User: The target is an SRPBCC domain-containing protein from Micrococcaceae.

Target sequence: MTDMPLFSHAPQDKPETDAQQPNTLVRVEAIVPVDILNACEGLVDYTDLWWPRNQRLSTDPEAQLVWDENSLFEIDEQGNVYLWGHNHGSEPPLKISILLENEAFPQHIATFTFTPHGAQSTRVDIRAEAPRPNHRITSSIWRDVLQSYSTFMGNRERAQRT

Starting nanobody, numbered sequentially along the chain: QVQLVESGGGLVQAGGSLRLSCAASGYIDSVVFMGWYRQAPGKERELVAGIFISSGRTYYADSVKGRFTISRDNAKNTVYLQMNSLKPEDTAVYYCAAIALGGTLERYWGQGTQVTVSS

The predicted pose of the binder on its target:
């Protein structure tokens, strides 16, 4: 003990307790065969068609994800509605950023950035972060998100060419 | 807090039509979804139709698709359910619900209105 203790008070010699932890961060990227307007549209207007099913909140296989203005919801066939999160400083068509606030992704920020990669292709980058280490902030999880999106955009582009 | 008042229920013959209304009052700025649910005797309450307030996107149970239409008055806090081609199996108490987003989602229910479809 370096300080003179008093019965009524514990020593206070420690540095300030850090109530805030550094964010855990993951980055993944892929190329999709559409321009940036279509890449952004595919991400926002068709979120339900590509977001991995095993990451959904409802066990109902018919549950749907829907954007309503600035909020992302999930609704199932029983009429249960789940909050997924909110628009978080998006700048369409260049950037879509989502603050995820649900049990699967507590306080996760997912940022999708769209960069032209030629006239008919787009580089899509995901930056996912959370305030603490989390089993959902891994390359595997966010590569799955990006892979599902990329597969959807590839299938959609092929269908539109026929 | 959100208060919901349903009206428009009643007795109708099979093949007939009814229009239900649900007026919302109170702190309605936080309402993000409104819908109609029904409960027949001995059955669980089920979604009939719903609408997201900002986008206007609608959802329908398979059993009512093509027969029922949910709509919202743009200037009012009122949601309607137009029920056409009614069948005896549509007989139930119809409840309006609203989902409000404050810190979390909160669901509010109306008192219910009886719809009876006779053959």
């Amino acid at each position: 003990m370096t300080d003179m203790p008093l019965f009524s008070h514990a020593p206070q010699d420690k540095p300030e307790t850090d109530a805030q932890q550094p964010n855990t961060l993951v980055r993944v990227e892929a190329i999709v065969p559409v321009d940036i307007l279509n890449a952004c549209e595919g991400l926002v207007d068709y979120t339900d068609l590509w977001w991995p099913r095993n990451q959904r909140l409802s066990t109902d296989p018919e549950a749907q994800l829907v954007w309503d203005e600035n909020s992302l919801f999930e609704i199932d066939e029983q009429g249960n509605v789940y909050l997924w999160g909110h628009n978080h400083g998006s700048e369409p068509p260049l950037k879509i950023s989502i603050l995820l606030e649900n049990e699967a992704f507590p306080q996760h920020i997912a940022t999708f950035t769209f960069t032209p990669h030629g006239a008919q292709s787009t580089r899509v980058d995901i930056r996912a972060e959370a305030p603490r280490p989390n089993h959902r902030i891994t390359s595997s999880i966010w590569r799955d998100v990006l892979q599902s999106y990329s597969t959807f955009m590839g299938n959609r582009e092929r269908a539109q060419r026929t | 807090q959100v208060q919901l008042v349903e009206s428009g229920g009643g007795l109708v013959q099979a093949g007939g039509s009814l229009r239900l209304s649900c007026a919302a009052s109170g702190y309605i700025d936080s309402v993000v979804f409104m819908g109609w649910y029904r409960q027949a005797p001995g059955k669980e309450r089920e979604l009939v139709a719903g609408i997201f307030i900002s986008s206007g996107r609608t959802y329908y149970a398979d059993s009512v698709k093509g027969r029922f239409t949910i709509s919202r008055d743009n200037a009012k806090n009122t949601v309607y359910l137009q029920m056409n081609s009614l069948k005896p199996e549509d007989t139930a108490v119809y409840y309006c619900a609203a989902i409000a987003l404050g810190g979390t989602l909160e669901r509010y229910w109306g008192q219910g209105t009886q719809v009876t479809v006779s053959s």

Expert: All structures and outcomes here are computed predictions, with no laboratory measurement behind them.

User: Round 1 is F52Y, in the binder's CDR2. F52 lies against the target's V66, D68, F73 and I75. What does adding a hydroxyl do?

Expert: The modelled interaction gets much weaker, and the variant cannot be placed reliably on the target, so its contacts are unknown. The ring sits on a mostly hydrophobic strand surface, where a hydroxyl may crowd its neighbours or be buried without a partner.

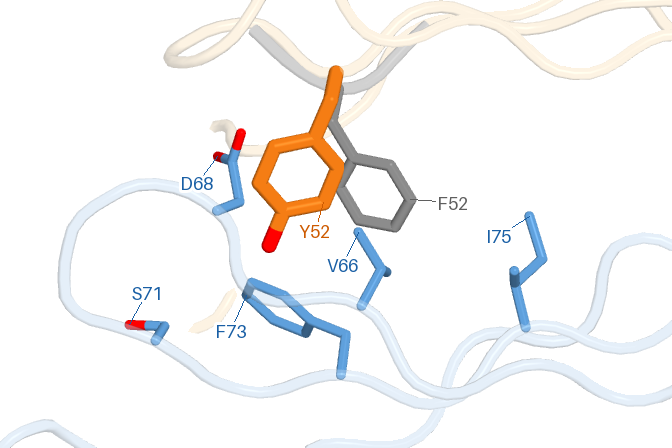
F52Y laid onto the parent's pose, with the old side chain gray, the new one orange, and target residues V66, D68, S71, F73 and I75 blue. These views use one predicted model apiece and draw its polar contacts as dashes; some don't hold up in repeat predictions, and the text doesn't count them.

User: Round 2 tries F52R against the same target patch. How does arginine fare?

Expert: It is predicted to impair binding severely, and no dependable pose emerges. Although the target's D68 offers an opposite charge, that probably cannot repay losing a ring among hydrophobic side chains.

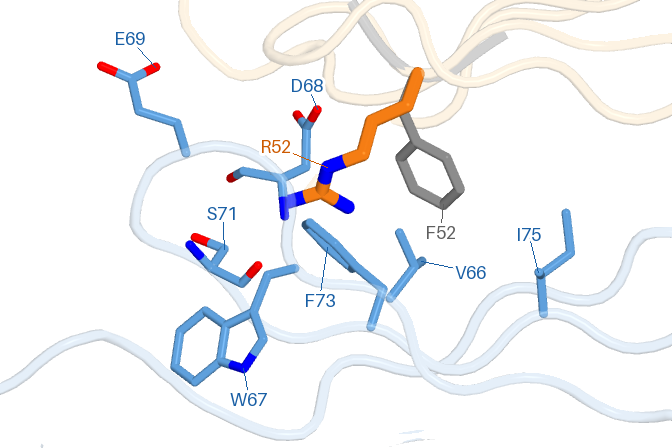
F52R overlaid on the parent's pose, near target residues including V66, D68, F73 and I75.

User: Round 3 is L105T, in CDR3, where the leucine touches the target's V81, Y82 and L83. What happens?

Expert: This substitution is predicted to destabilize the complex greatly, leaving its arrangement uncertain. Threonine is shorter and more polar, so it likely covers this nonpolar stretch of strand poorly.

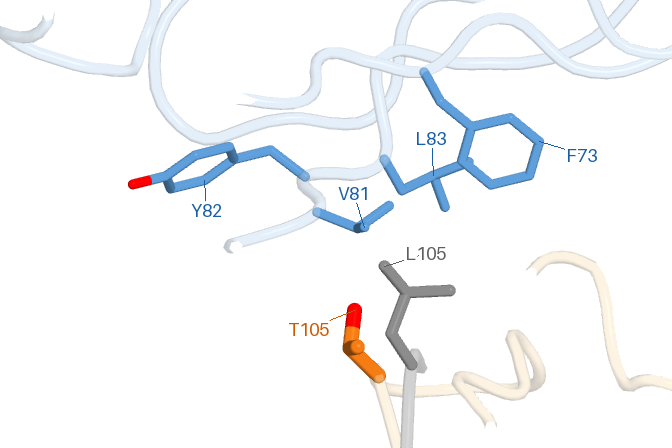
L105T overlaid on the parent's pose, with target residues F73, V81, Y82 and L83.

User: Round 4, F52M, offers the target's V66, D68, F73 and I75 a different hydrophobic side chain. What is the result?

Expert: The modelled interaction becomes far weaker, with no trustworthy placement. Hydrophobicity alone seems insufficient: flexible methionine lacks the broad, rigid face that lets phenylalanine cover several residues at once.

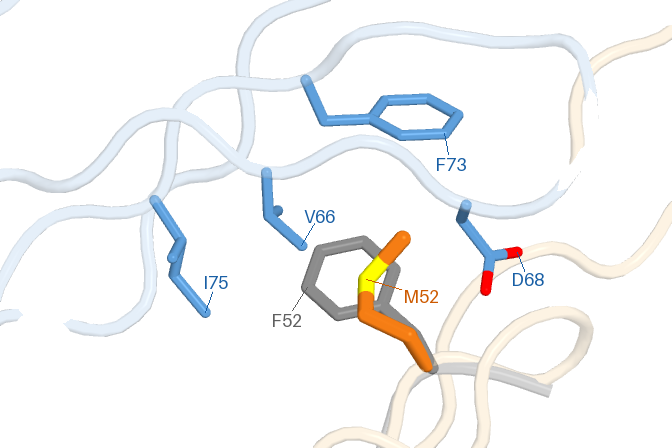
F52M laid onto the parent's pose, beside target residues V66, D68, F73 and I75.

User: Round 5 is Y59W. This CDR2 tyrosine rests on the target's Q64 and I75. How does a larger ring do?

Expert: It is predicted to impair binding heavily. Its contacts cannot be assigned with confidence, but the indole may be too bulky for the space beside the target's I75.

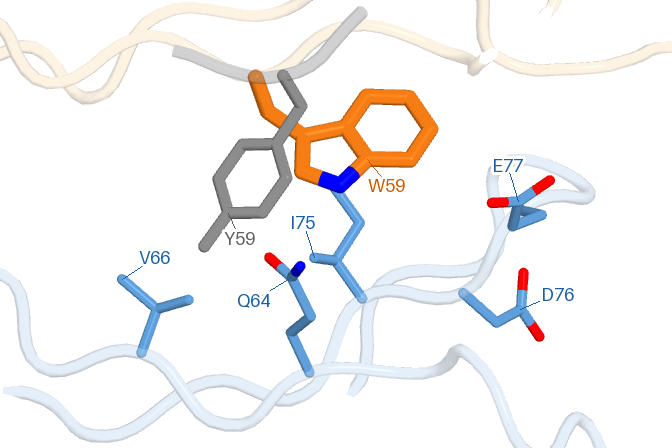
Y59W with target residues Q64, V66, I75, D76 and E77.

User: Round 6 is R57F, replacing a CDR2 arginine that leans on the target's V66. What follows?

Expert: The modelled interaction is essentially unchanged, so the starting design remains the parent sequence. F57 still meets V66. Elsewhere, the binder's Y59 gains contact with the target's E77, while the binder's S54 stops packing against the target's E69. The positive charge appears dispensable when an aromatic ring takes over.

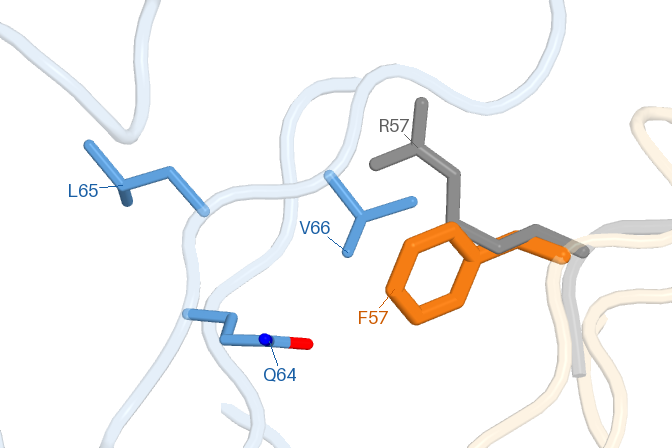
R57F with target residues Q64, L65 and V66.

User: Round 7 is F33L, in CDR1. F33 covers the target's I75 and V81. What does leucine do there?

Expert: The complex is predicted to be much less stable, and the binder's position is unresolved. Leucine is also nonpolar, but it may be too small to bridge those two target residues.

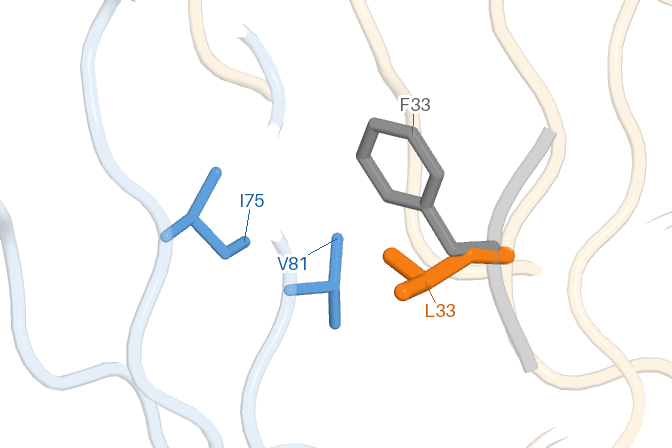
F33L with target residues I75 and V81.

User: Round 8 is S54P. This CDR2 serine touches the target's E69 and hydrogen bonds to it. How does proline compare?

Expert: The modelled interaction weakens sharply, with no reliable pose to inspect. Proline has neither a hydroxyl nor a backbone NH to offer an acidic partner, and its ring may also distort the loop.

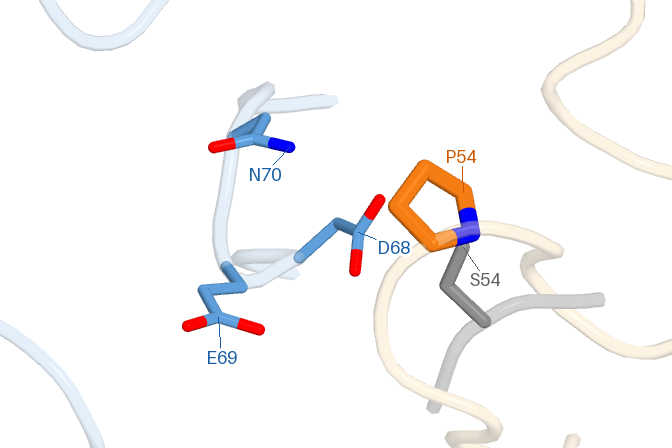
S54P with target residues D68, E69 and N70.

User: Round 9 is I99V, shortening a CDR3 residue that sits against the target's V81. What is the effect?

Expert: It is predicted to improve binding, and I99V enters the parent sequence. V99 keeps the contact with V81, and the binder's D62 no longer lies close to the like-charged E77 of the target. Removing a methyl group may let the binder settle with less repulsion, though that link is an inference.

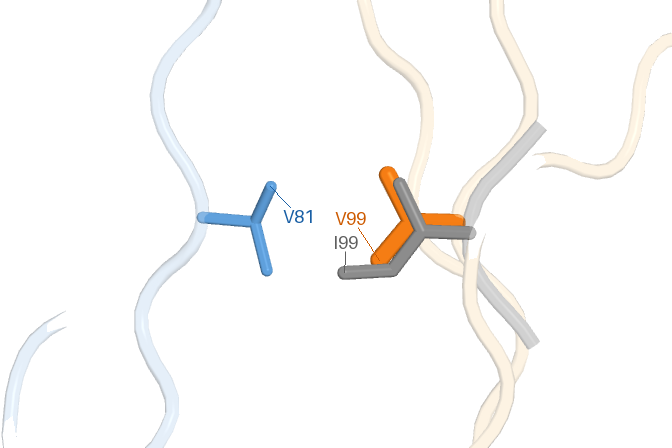
I99V with target residue V81.

User: Round 10 puts F33Y on this new parent sequence, altering the ring that meets the target's I75 and V81. How does it fare?

Expert: The modelled interaction gets far weaker, and no convincing pose is found. Those aliphatic side chains cannot hydrogen bond to a hydroxyl. Together with F33L, this suggests the site needs both a ring and a nonpolar tip.

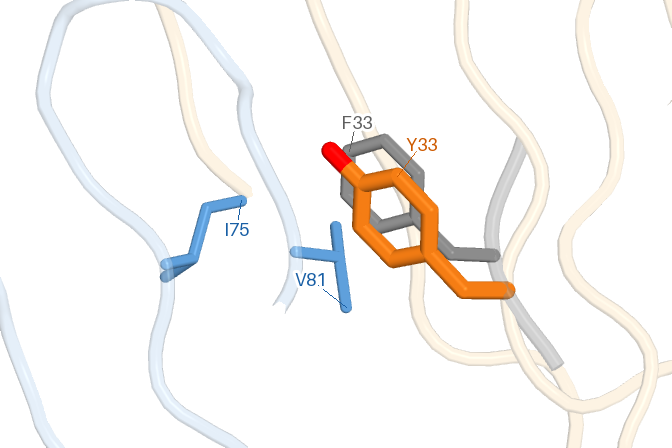
F33Y with target residues I75 and V81.

User: Round 11 is Y59D. In the current parent sequence, Y59 rests on the target's I75. What does aspartate do?

Expert: It is predicted to destabilize the complex badly, leaving the new contacts unknown. A short, charged side chain probably cannot cover I75, and the target's nearby D76 and E77 may repel it.

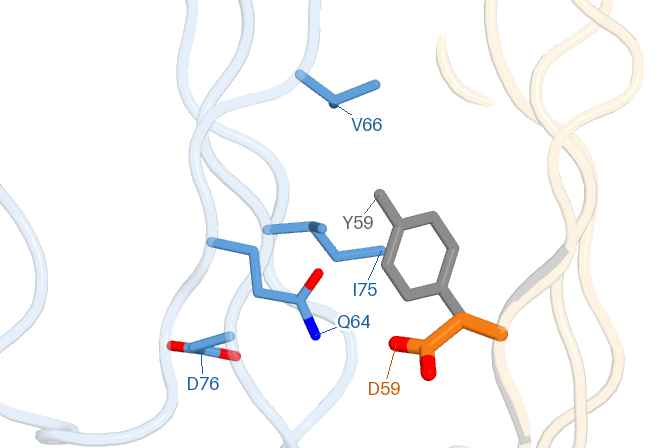
Y59D overlaid on the parent's pose, with target residues Q64, V66, I75 and D76.

User: Round 12 is F52A. F52 now reaches the target's V81 as well as V66, D68, F73 and I75. What happens without the ring?

Expert: Predicted binding is greatly impaired, and the binder has no well-defined placement. Alanine presumably leaves a gap over the hydrophobic patch. With tyrosine, arginine and methionine also disfavored, the fit looks specific to phenylalanine.

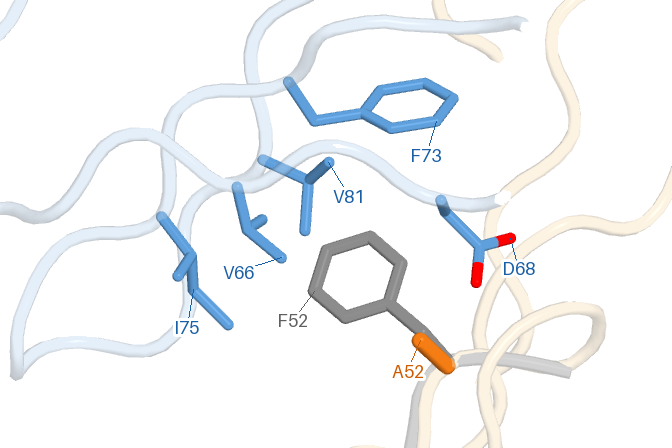
F52A laid onto the parent's pose, with target residues V66, D68, F73, I75 and V81.

User: Round 13 is R107Y. This CDR3 arginine only grazes the target's G79, N80 and V81. What changes?

Expert: Predicted binding stays about level, and the substitution is not carried forward. Y107 hydrogen bonds to the backbone of the target's V81, which may simply make up for what arginine provides.

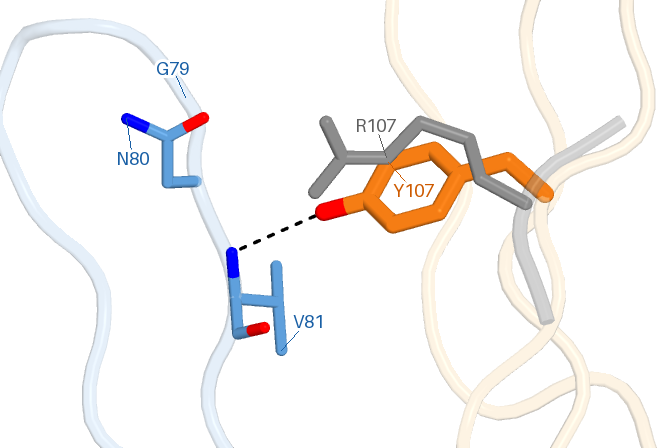
R107Y with target residues G79, N80 and V81.

User: Round 14 is S55R. S55, in CDR2, sits against the target's D68 and hydrogen bonds to it through both backbone and side chain. How does a positive charge do here?

Expert: The modelled interaction is much weaker, with no credible pose. A small hydroxyl seems to suit this close approach to D68, whereas arginine is probably too long to keep the geometry, despite its complementary charge.

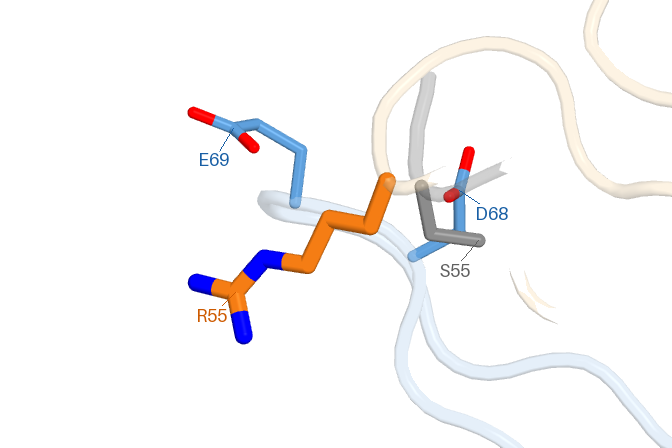
S55R with target residues D68 and E69.

User: Round 15 repeats Y59W, now with V99 in the binder and Y59 touching the target's I75. What is the outcome?

Expert: Again it is predicted to destabilize the complex greatly, and the pose is uncertain. The same result in both backgrounds suggests a local mismatch in size or shape.

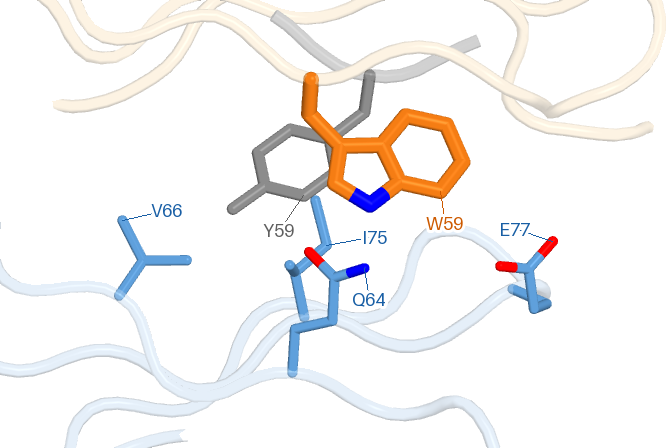
Y59W with target residues Q64, V66, I75 and E77.

User: Round 16 is R107G, removing the side chain that brushes the target's G79, N80 and V81. What does that do?

Expert: It is predicted to impair binding severely, and no reliable arrangement results. Arginine's light contacts do not explain so large an effect. Since tyrosine is tolerated, a substantial side chain may support CDR3, or glycine may make the loop too flexible.

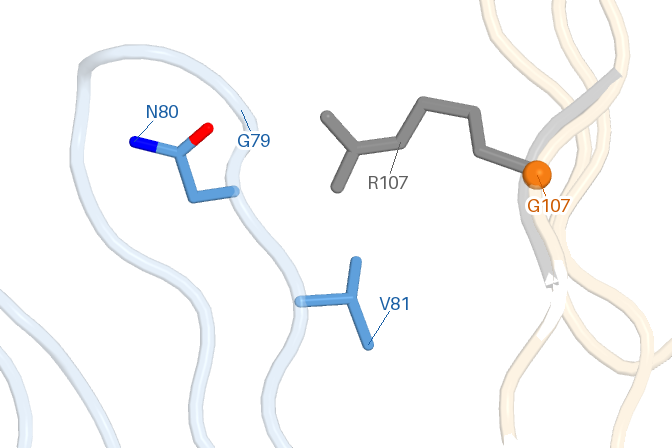
R107G overlaid on the parent's pose, with target residues G79, N80 and V81.

User: Round 17 is S54H. Here S54 makes a backbone hydrogen bond to the target's D68, and both touches and hydrogen bonds to its E69. How does histidine compare?

Expert: The modelled interaction gets stronger, so S54H joins I99V in the parent sequence. H54 preserves those interactions and also packs against D68, while the binder's framework L47 gains contact with the target's Q78. The imidazole likely adds contact surface while still donating a hydrogen bond, which proline cannot do.

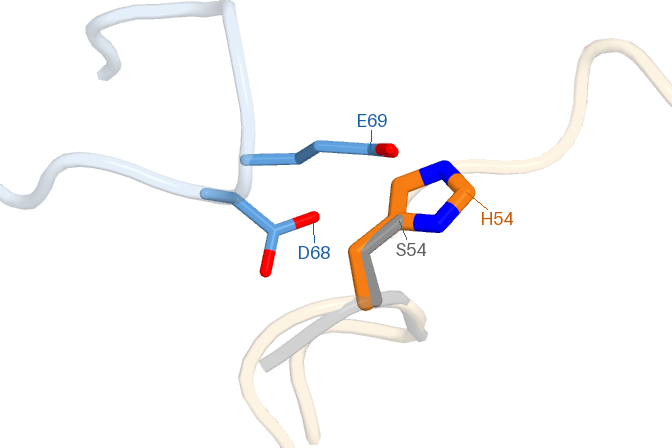
S54H with target residues D68 and E69.

User: Round 18 is R57L, at the arginine lying against the target's V66. What does leucine give?

Expert: The modelled interaction becomes far weaker, so R57 stays. L57 still touches V66, and the contacts alone do not account for the loss. Arginine and the phenylalanine tolerated earlier both reach farther and end in flat groups, which may fit better than branched leucine.

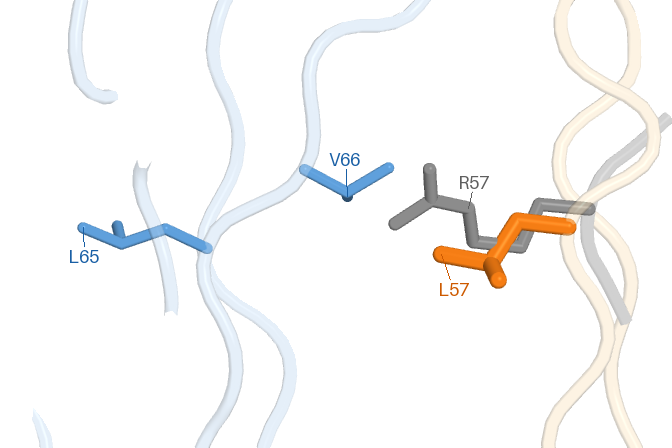
R57L with target residues L65 and V66.

User: Which design is best overall?

Expert: The S54H/I99V nanobody. Its modelled interaction is much stronger than the starting design's, although the predicted interface is only moderately confident.

Final sequence: QVQLVESGGGLVQAGGSLRLSCAASGYIDSVVFMGWYRQAPGKERELVAGIFIHSGRTYYADSVKGRFTISRDNAKNTVYLQMNSLKPEDTAVYYCAAVALGGTLERYWGQGTQVTVSS

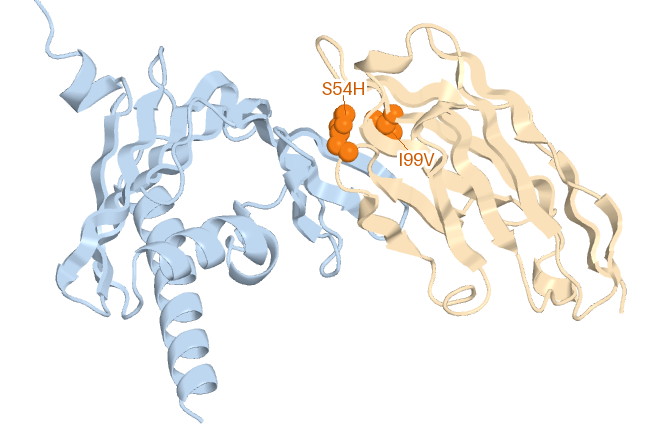
The whole final complex, with the target pale blue, the binder pale orange and the S54H/I99V side chains as orange spheres.

User: What does this target want from a binder?

Expert: The predictions favor closely fitted nonpolar cover for the target's strands. The binder's F52 spans the target's V66, F73, I75 and V81, with F33 over I75 and V81, and Y59 on I75. From CDR3, L105 lies along the target's V81 to L83, and valine is preferred to isoleucine at binder position 99. The binder's V32 and L101 meet the target's F73 and L83 respectively, and its Y37 hydrogen bonds to the target's G79 backbone, though no round tests these.

At the target's acidic D68 and E69, the predictions favor hydrogen bond donors of suitable size: histidine at binder position 54 and serine at 55. There is some freedom at binder position 57, which accepts arginine or phenylalanine, and at 107, which accepts arginine or tyrosine.

They disfavor every tested replacement of the binder's F33, F52 and Y59, even by similar aromatics. The other choices predicted to be costly are proline at 54, arginine at 55, leucine at 57, threonine at 105 and glycine at 107.